User: My target is a BlaI/MecI/CopY family transcriptional regulator from Actinomycetes, and my binder is a nanobody.

Target: MFGLGERESAIMDVLWTAERPMKVREVLDSLEGRRLAYTTVMTILDNLHRKEWVQRAMGGLAYRYVPAFSREEAAARALRQVLQASGDPDGALLYFAESATDRESELLRAALGKKQRRS

Starting design: QVQLVESGGGLVQAGGSLKVSCAASGRTLSDNFMAWFRQAPGKEREFVSGITRPRYRFYADSVKGRFTISRDNTKNTVSLQMDSLKPEDTAVYYCAAQVIPSTLSEDEKAFAYWGQGTQVTVSS

Backbone model:
């Protein structure tokens, strides 16, 4: 999901769902259906930190982790990367806009209206 | 040049509530870790609460459950709602912003931008 491996995606999902900073043990405990070692979860969190997907804060003797951006922002970044990787980003965007659902059009109009108020 | 301006301080009875706000100008700080610190007379300035870009919230143990930090990126503001106030919460409250880092810190030395503070006084 969003260019992440399966384990990375599961950990990000835990962090986004918790909506609070989490230590490695807390993340591990929330992955109950996945048989991962503590050190494996710690390594993945450190890799996500290096990739700037998470930020960390020292709490006592251990880091606590938070997402660097929201689930919605992660989706938007992934969409932008798909557009930039296409051979014609402008054409792809226009095609998407022309085929947008009523709901998508409504949301886009609202969002773009806010941006147009800026000089 | 970044300026942080606090407002909303004042005198309140113990058990009461107060909301302090911080407006940023000169630059949008929507990507920054924003925090509130406080300093009581004769004491060191201490971390109270912080909020990340996607609104993940940090609280000092002494205020957890009583204070709520929030941010409004369209107004470039950060607010601290303070409930169940105690005389021990009396302090000058400072808004601060950390330069964008991969590792967040509650240490005041990690914060590059500071407001001038707003006085909160809680009477018994």
């Amino acid at each position: 999901m969003f260019g992440l491996g399966e384990r990375e995606s599961a950990i990000m999902d835990v962090l986004w769902t918790a909506e609070r900073p989490m230590k490695v043990r807390e993340v591990l405990d929330s992955l109950e259906g996945r048989r991962l070692a503590y050190t494996t979860v710690m390594t993945i969190l450190d890799n996500l930190h290096r990739k700037e997907w998470v930020q960390r804060a020292m709490g006592g003797l251990a880091y606590r982790y938070v997402p660097a951006f929201s689930r919605e922002e992660a989706a938007a970044r992934a969409l932008r990367q798909v557009l930039q990787a296409s051979g014609d980003p402008d054409g792809a965007l226009l095609y998407f806009a022309e085929s947008a659902t009523d709901r998508e059009s409504e949301l886009l109009r609202a969002a773009l209206g806010k941006k147009q108020r800026r000089s | 040049q970044v300026q942080l301006v606090e407002s909303g301080g004042g005198l309140v009875q113990a058990g009461g509530s107060l909301k302090v706000s911080c407006a940023a100008s000169g630059r949008t700080l929507s990507d920054n870790f924003m925090a509130w610190f406080r300093q009581a007379p004769g004491k060191e300035r201490e971390f109270v609460s912080g909020i990340t870009r996607p609104r993940y919230r940090f609280y000092a143990d002494s205020v957890k459950g009583r204070f709520t930090i929030s941010r409004d990126n369209t107004k470039n503001t950060v607010s601290l709602q303070m409930d169940s106030l105690k005389p021990e919460d009396t302090a000058v409250y400072y808004c601060a912003a950390q330069v964008i880092p991969s590792t967040l810190s509650e240490d005041e030395k990690a914060f590059a931008y500071w407001g001038q503070g707003t006085q909160v006084t809680v009477s018994s």

How does the starting design sit?

Expert: It uses two loops. In CDR2, Arg53 forms a salt bridge with target Glu73, while Pro54, Tyr56 and Phe58 rest on a surface that includes target Pro21, Val66 and Phe69. In CDR3, Ser102 and Leu104 pair backbone to backbone with Arg56 in a target strand, and Glu106 forms a salt bridge with target Arg64.

All structures and outcomes here are computed, not measured. Numbering runs sequentially along each chain, without an antibody scheme.

User: What does Arg53Ile + Ser102Tyr do?

Expert: Predicted binding is reduced, so the starting design stays. The edited binder cannot be placed reliably, leaving its contacts unknown. Isoleucine cannot keep the salt bridge to target Glu73, and tyrosine may be too bulky where serine sits against target His49. Either edit could be responsible.

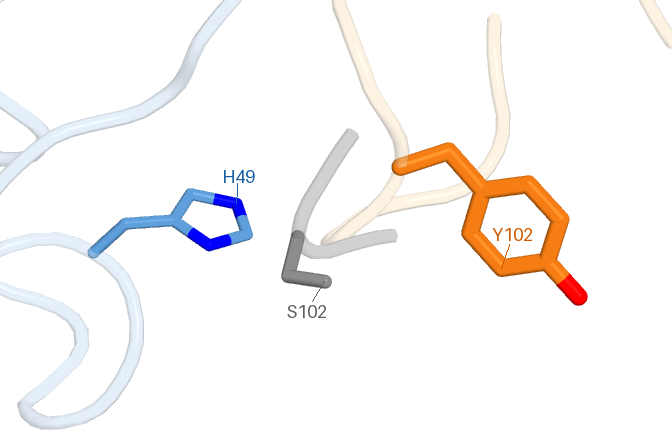
Ser102Tyr beside target His49, with the old side chain gray, the new one orange and the target blue. These views use one predicted model apiece and draw its polar contacts as dashes; only those that persist from model to model count as bonds in the text.

User: What about Pro54Lys?

Expert: It is expected to hurt and is dropped. Proline lies against target Ala68, Phe69 and Ser70, whereas the lysine version has no dependable placement. A charged side chain may suit this largely nonpolar patch poorly.

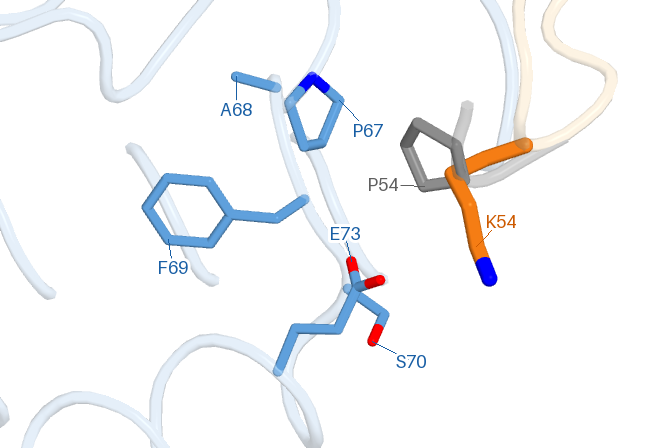
Pro54Lys near target Ala68, Phe69 and Ser70.

User: And Glu106Gln?

Expert: Predicted binding is essentially unchanged, and the edit is not kept. Glutamine gives up the salt bridge to target Arg64 and finds no lasting contact, while binder Phe58 loses touch with target Val66. That salt bridge seems to contribute little.

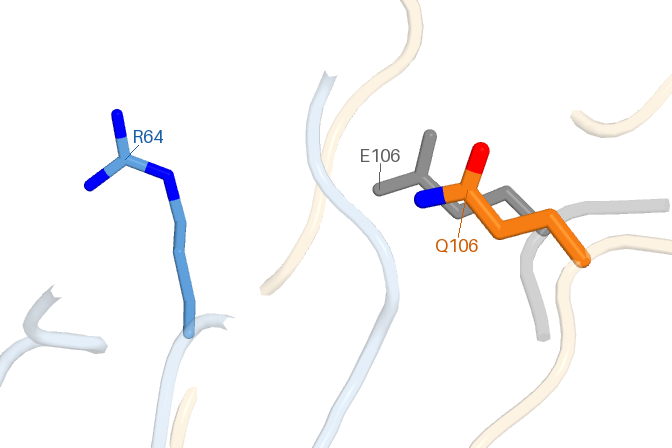
Glu106Gln beside target Arg64.

User: How does Pro101Ser + Leu104Gly fare?

Expert: Computed binding goes down, so the starting design remains the best design so far. Before the edits, the backbone of Pro101 hydrogen-bonds to target Gln55, and Leu104 leans on that same residue. The new arrangement is uncertain. Glycine might cost packing and loosen the loop, but this trial cannot separate the edits.

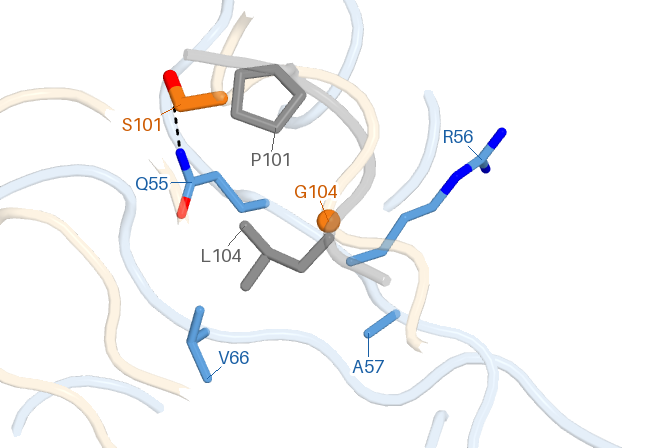
Pro101Ser + Leu104Gly near target Gln55, Arg56, Ala57 and Val66.

User: What happens with Thr103Asp + Glu106Phe?

Expert: Predicted binding is greatly improved, and both edits are carried forward. Thr103 only grazes the target, whereas aspartate hydrogen-bonds to target His49 and lies against target Arg56, forming a salt bridge. Phe106 exchanges the salt bridge with target Arg64 for packing against target Ala57. Elsewhere, binder Tyr56 loses a hydrogen bond to the backbone of target Leu15. Both the polar pairing and the nonpolar contact plausibly help, but their shares are unknown.

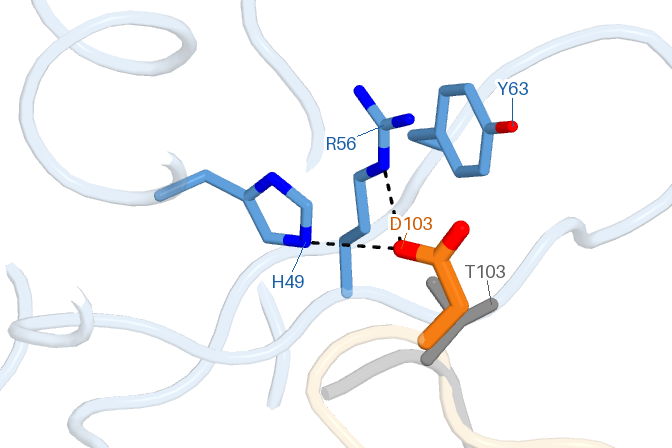
Thr103Asp among target His49, Arg56 and Tyr63.

User: On that design, what does Arg53Phe do?

Expert: It is predicted to be strongly deleterious, so arginine stays. The salt bridge to Glu73, on a target helix, disappears, and the ring only brushes that residue and target Pro67, Ala68 and Phe69. Such loose contact apparently cannot replace a charge pair.

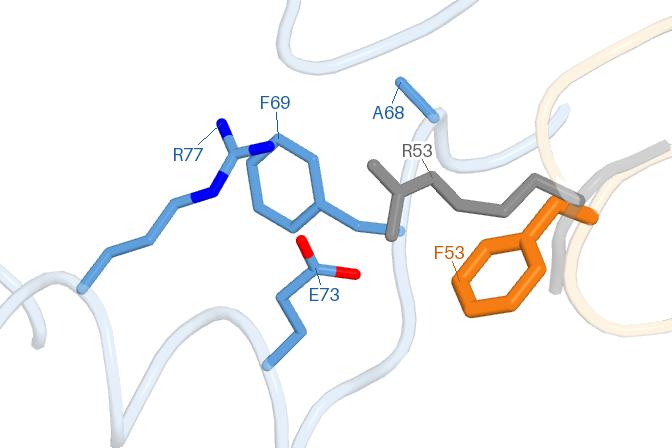
Arg53Phe near target Ala68, Phe69, Glu73 and Arg77.

User: And Pro101Asp + Leu104Asn?

Expert: Computed binding goes down sharply, and neither edit is kept. In the best design so far, Leu104 lies across target Gln55, Arg56 and Ala57; after the edits, no trustworthy arrangement emerges. Both trials replacing this leucine fare badly, suggesting its nonpolar bulk matters, though each also changes binder position 101.

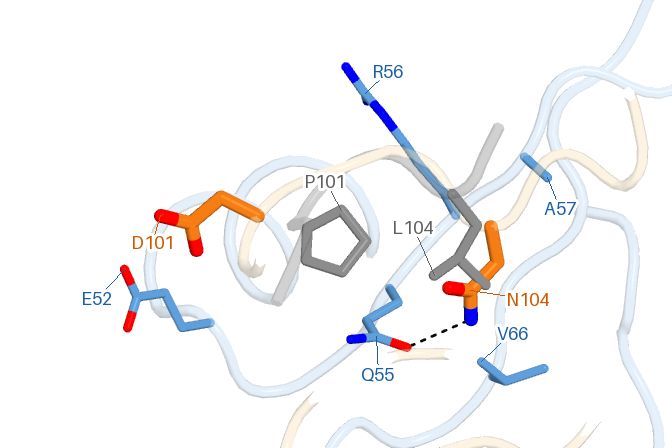
Pro101Asp + Leu104Asn near target Glu52, Gln55, Arg56 and Ala57.

User: What about Tyr56Asp in the binder?

Expert: This is expected to hurt badly, and tyrosine is retained. Its ring spans target Glu19, Arg20, Val66 and Pro67. Aspartate hydrogen-bonds to the backbone of target Arg20, but of that packing it keeps only Val66. The likely cost is the lost broad surface, which even the relief of a like-charge approach between binder Lys64 and target Arg64 does not offset.

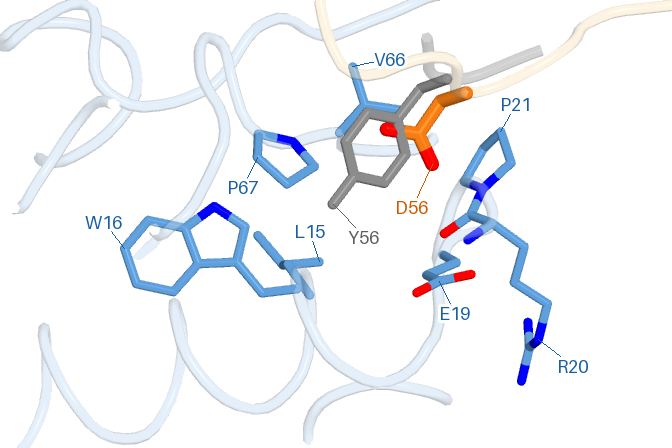
Tyr56Asp among target Glu19, Arg20, Val66 and Pro67.

User: How does Phe58Pro turn out?

Expert: Predicted binding is greatly reduced, and the edit is discarded. Phe58 nestles against target Pro21, Ala57, Arg64 and Val66, while the proline version's position is unresolved. Proline removes the aromatic ring and may also distort the binder's backbone.

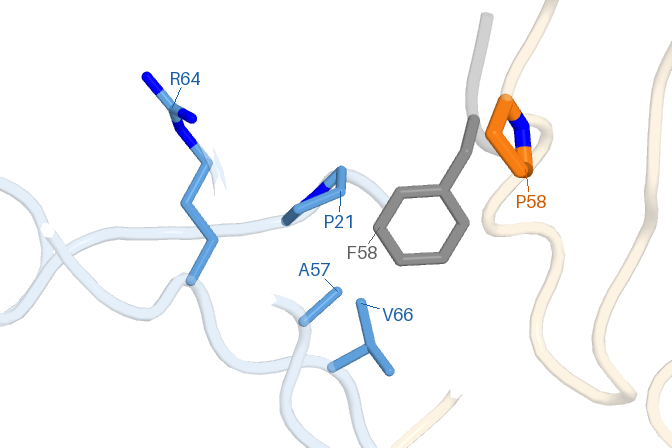
Phe58Pro among target Pro21, Ala57, Arg64 and Val66.

User: What does Pro101Ser do alone?

Expert: It is predicted to be beneficial and joins the best design so far. Serine makes the same backbone hydrogen bond to target Gln55 as proline, so the contacts do not explain the gain. Perhaps the loop settles more easily without proline's constraint. This also points to Leu104Gly as the trouble in the earlier pair, although the surrounding design has since changed.

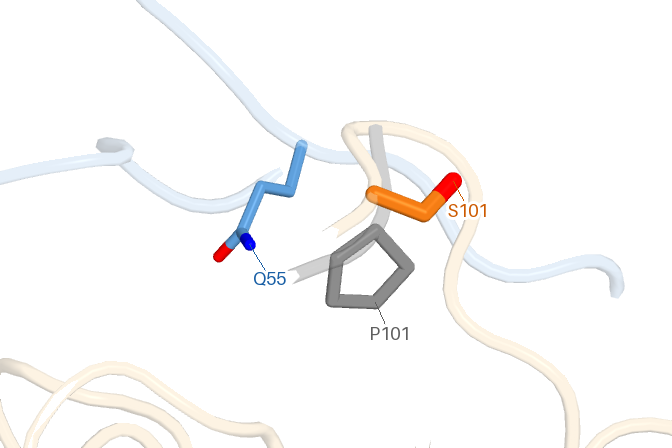
Pro101Ser beside target Gln55.

User: And Ser102Thr?

Expert: The edit is predicted to be neutral, so serine stays. Threonine preserves the backbone bonds to target His49 and Arg56, adding a hydrogen bond to His49 and contact with target Glu52. Those extra contacts bring no evident benefit.

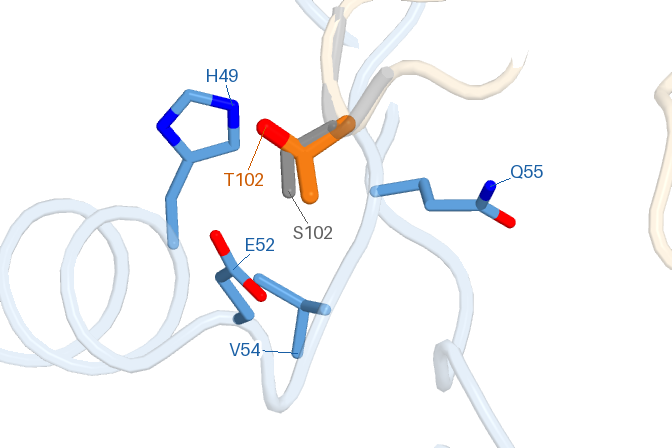
Ser102Thr near target His49, Glu52, Val54 and Gln55.

User: What about Pro54Leu?

Expert: Computed binding goes up, and leucine is carried forward. Proline at this stage touches target Ala68 and Phe69, while leucine covers Phe69 and Ser70. Neighbouring binder Arg53 gains a hydrogen bond to the backbone of target Ala68 and no longer sits close to the like charge of target Arg77. Since lysine fares poorly here, the gain may reflect nonpolar packing and a better seated Arg53 more than the mere removal of proline.

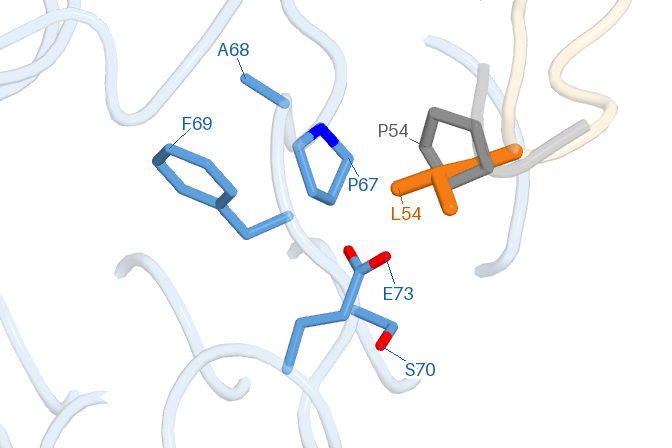
Pro54Leu near target Ala68, Phe69, Ser70 and Glu73.

User: How does Asp103Asn compare?

Expert: Predicted binding is about unchanged, and aspartate remains. Asparagine keeps the hydrogen bond to target His49 and replaces the salt bridge to target Arg56 with a hydrogen bond. A polar group reaching both residues appears sufficient, even without a charge.

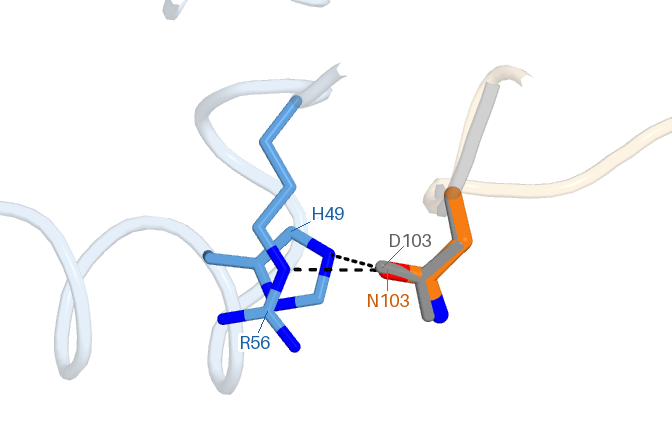
Asp103Asn beside target His49 and Arg56.

User: And Ser101Ala?

Expert: It is predicted to be harmless but offers no gain, so serine is kept. The backbone hydrogen bond to target Gln55 persists. Serine's advantage over proline therefore probably does not come from its hydroxyl.

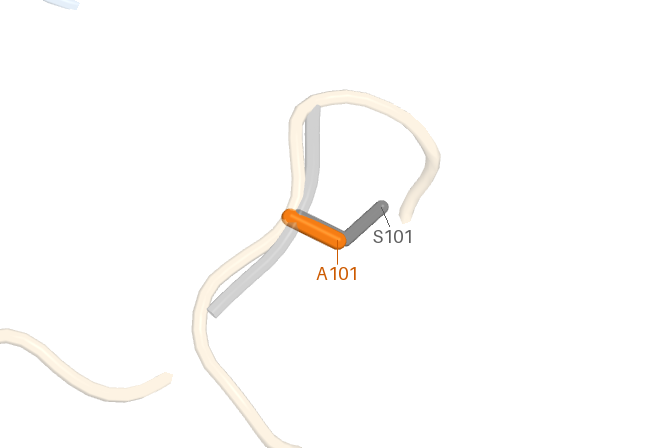
Ser101Ala, with no target residue near enough to be drawn.

User: What does Thr52Leu + Ser102Thr do?

Expert: The pair is predicted to be harmful and is not adopted. Leu52 presses against target Gln55 and Val66, which Thr52 only skims. Thr102 keeps its backbone bonds, adds a hydrogen bond to target His49 and shifts its packing to target Glu52 and Gln55.

However, binder Arg53 trades its bonds with target Glu73 and Ala68 for hydrogen bonds to target Gln55 and the Pro67 backbone, and binder Leu54 leaves target Phe69. Because Ser102Thr alone is neutral on an earlier design, the likelier cause is Leu52 displacing its CDR2 neighbours.

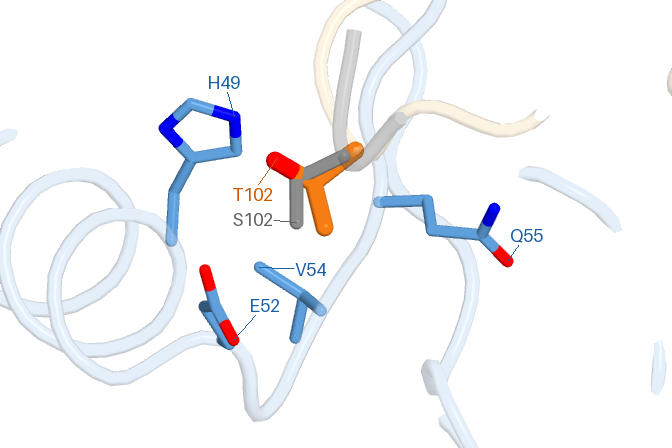
Ser102Thr with target His49, Glu52, Val54 and Gln55.

User: Which design is best overall?

Expert: The one carrying Pro54Leu + Pro101Ser + Thr103Asp + Glu106Phe. Its predicted binding is greatly improved over the start, and its interface is modelled with confidence.

Final design: QVQLVESGGGLVQAGGSLKVSCAASGRTLSDNFMAWFRQAPGKEREFVSGITRLRYRFYADSVKGRFTISRDNTKNTVSLQMDSLKPEDTAVYYCAAQVISSDLSFDEKAFAYWGQGTQVTVSS

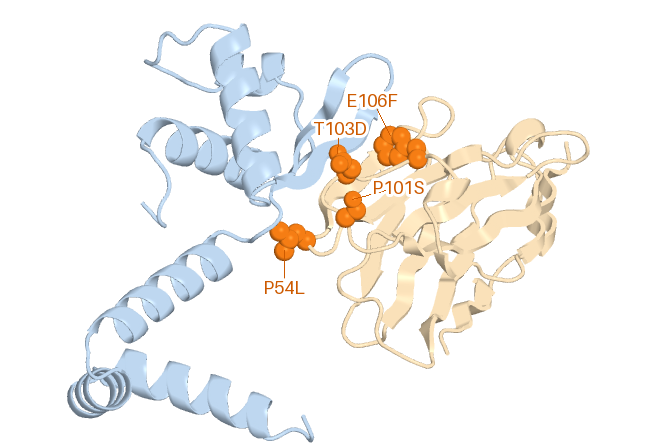
The whole final complex, with the target pale blue, the binder pale orange and the side chains that differ from the start as orange spheres.

User: So what does this target want from a binder?

Expert: In CDR2, the predictions favor arginine at 53 to pair with target Glu73, nonpolar leucine at 54 against target Phe69, and aromatic rings at 56 and 58 over the surface around target Val66.

In CDR3, they favor backbone pairing with target Arg56 through binder positions 102 and 104. Serine or alanine suits 101, serine or threonine suits 102, and leucine is probably worth keeping at 104. Aspartate or asparagine at 103 reaches target His49 and Arg56. Phenylalanine at 106 fits against target Ala57, though its separate contribution is unknown.

They disfavor lysine at binder position 54, losing the charge at 53, and replacing the rings at 56 and 58 with aspartate and proline. With less certainty, they also argue against glycine or asparagine at 104 and added bulk at 52.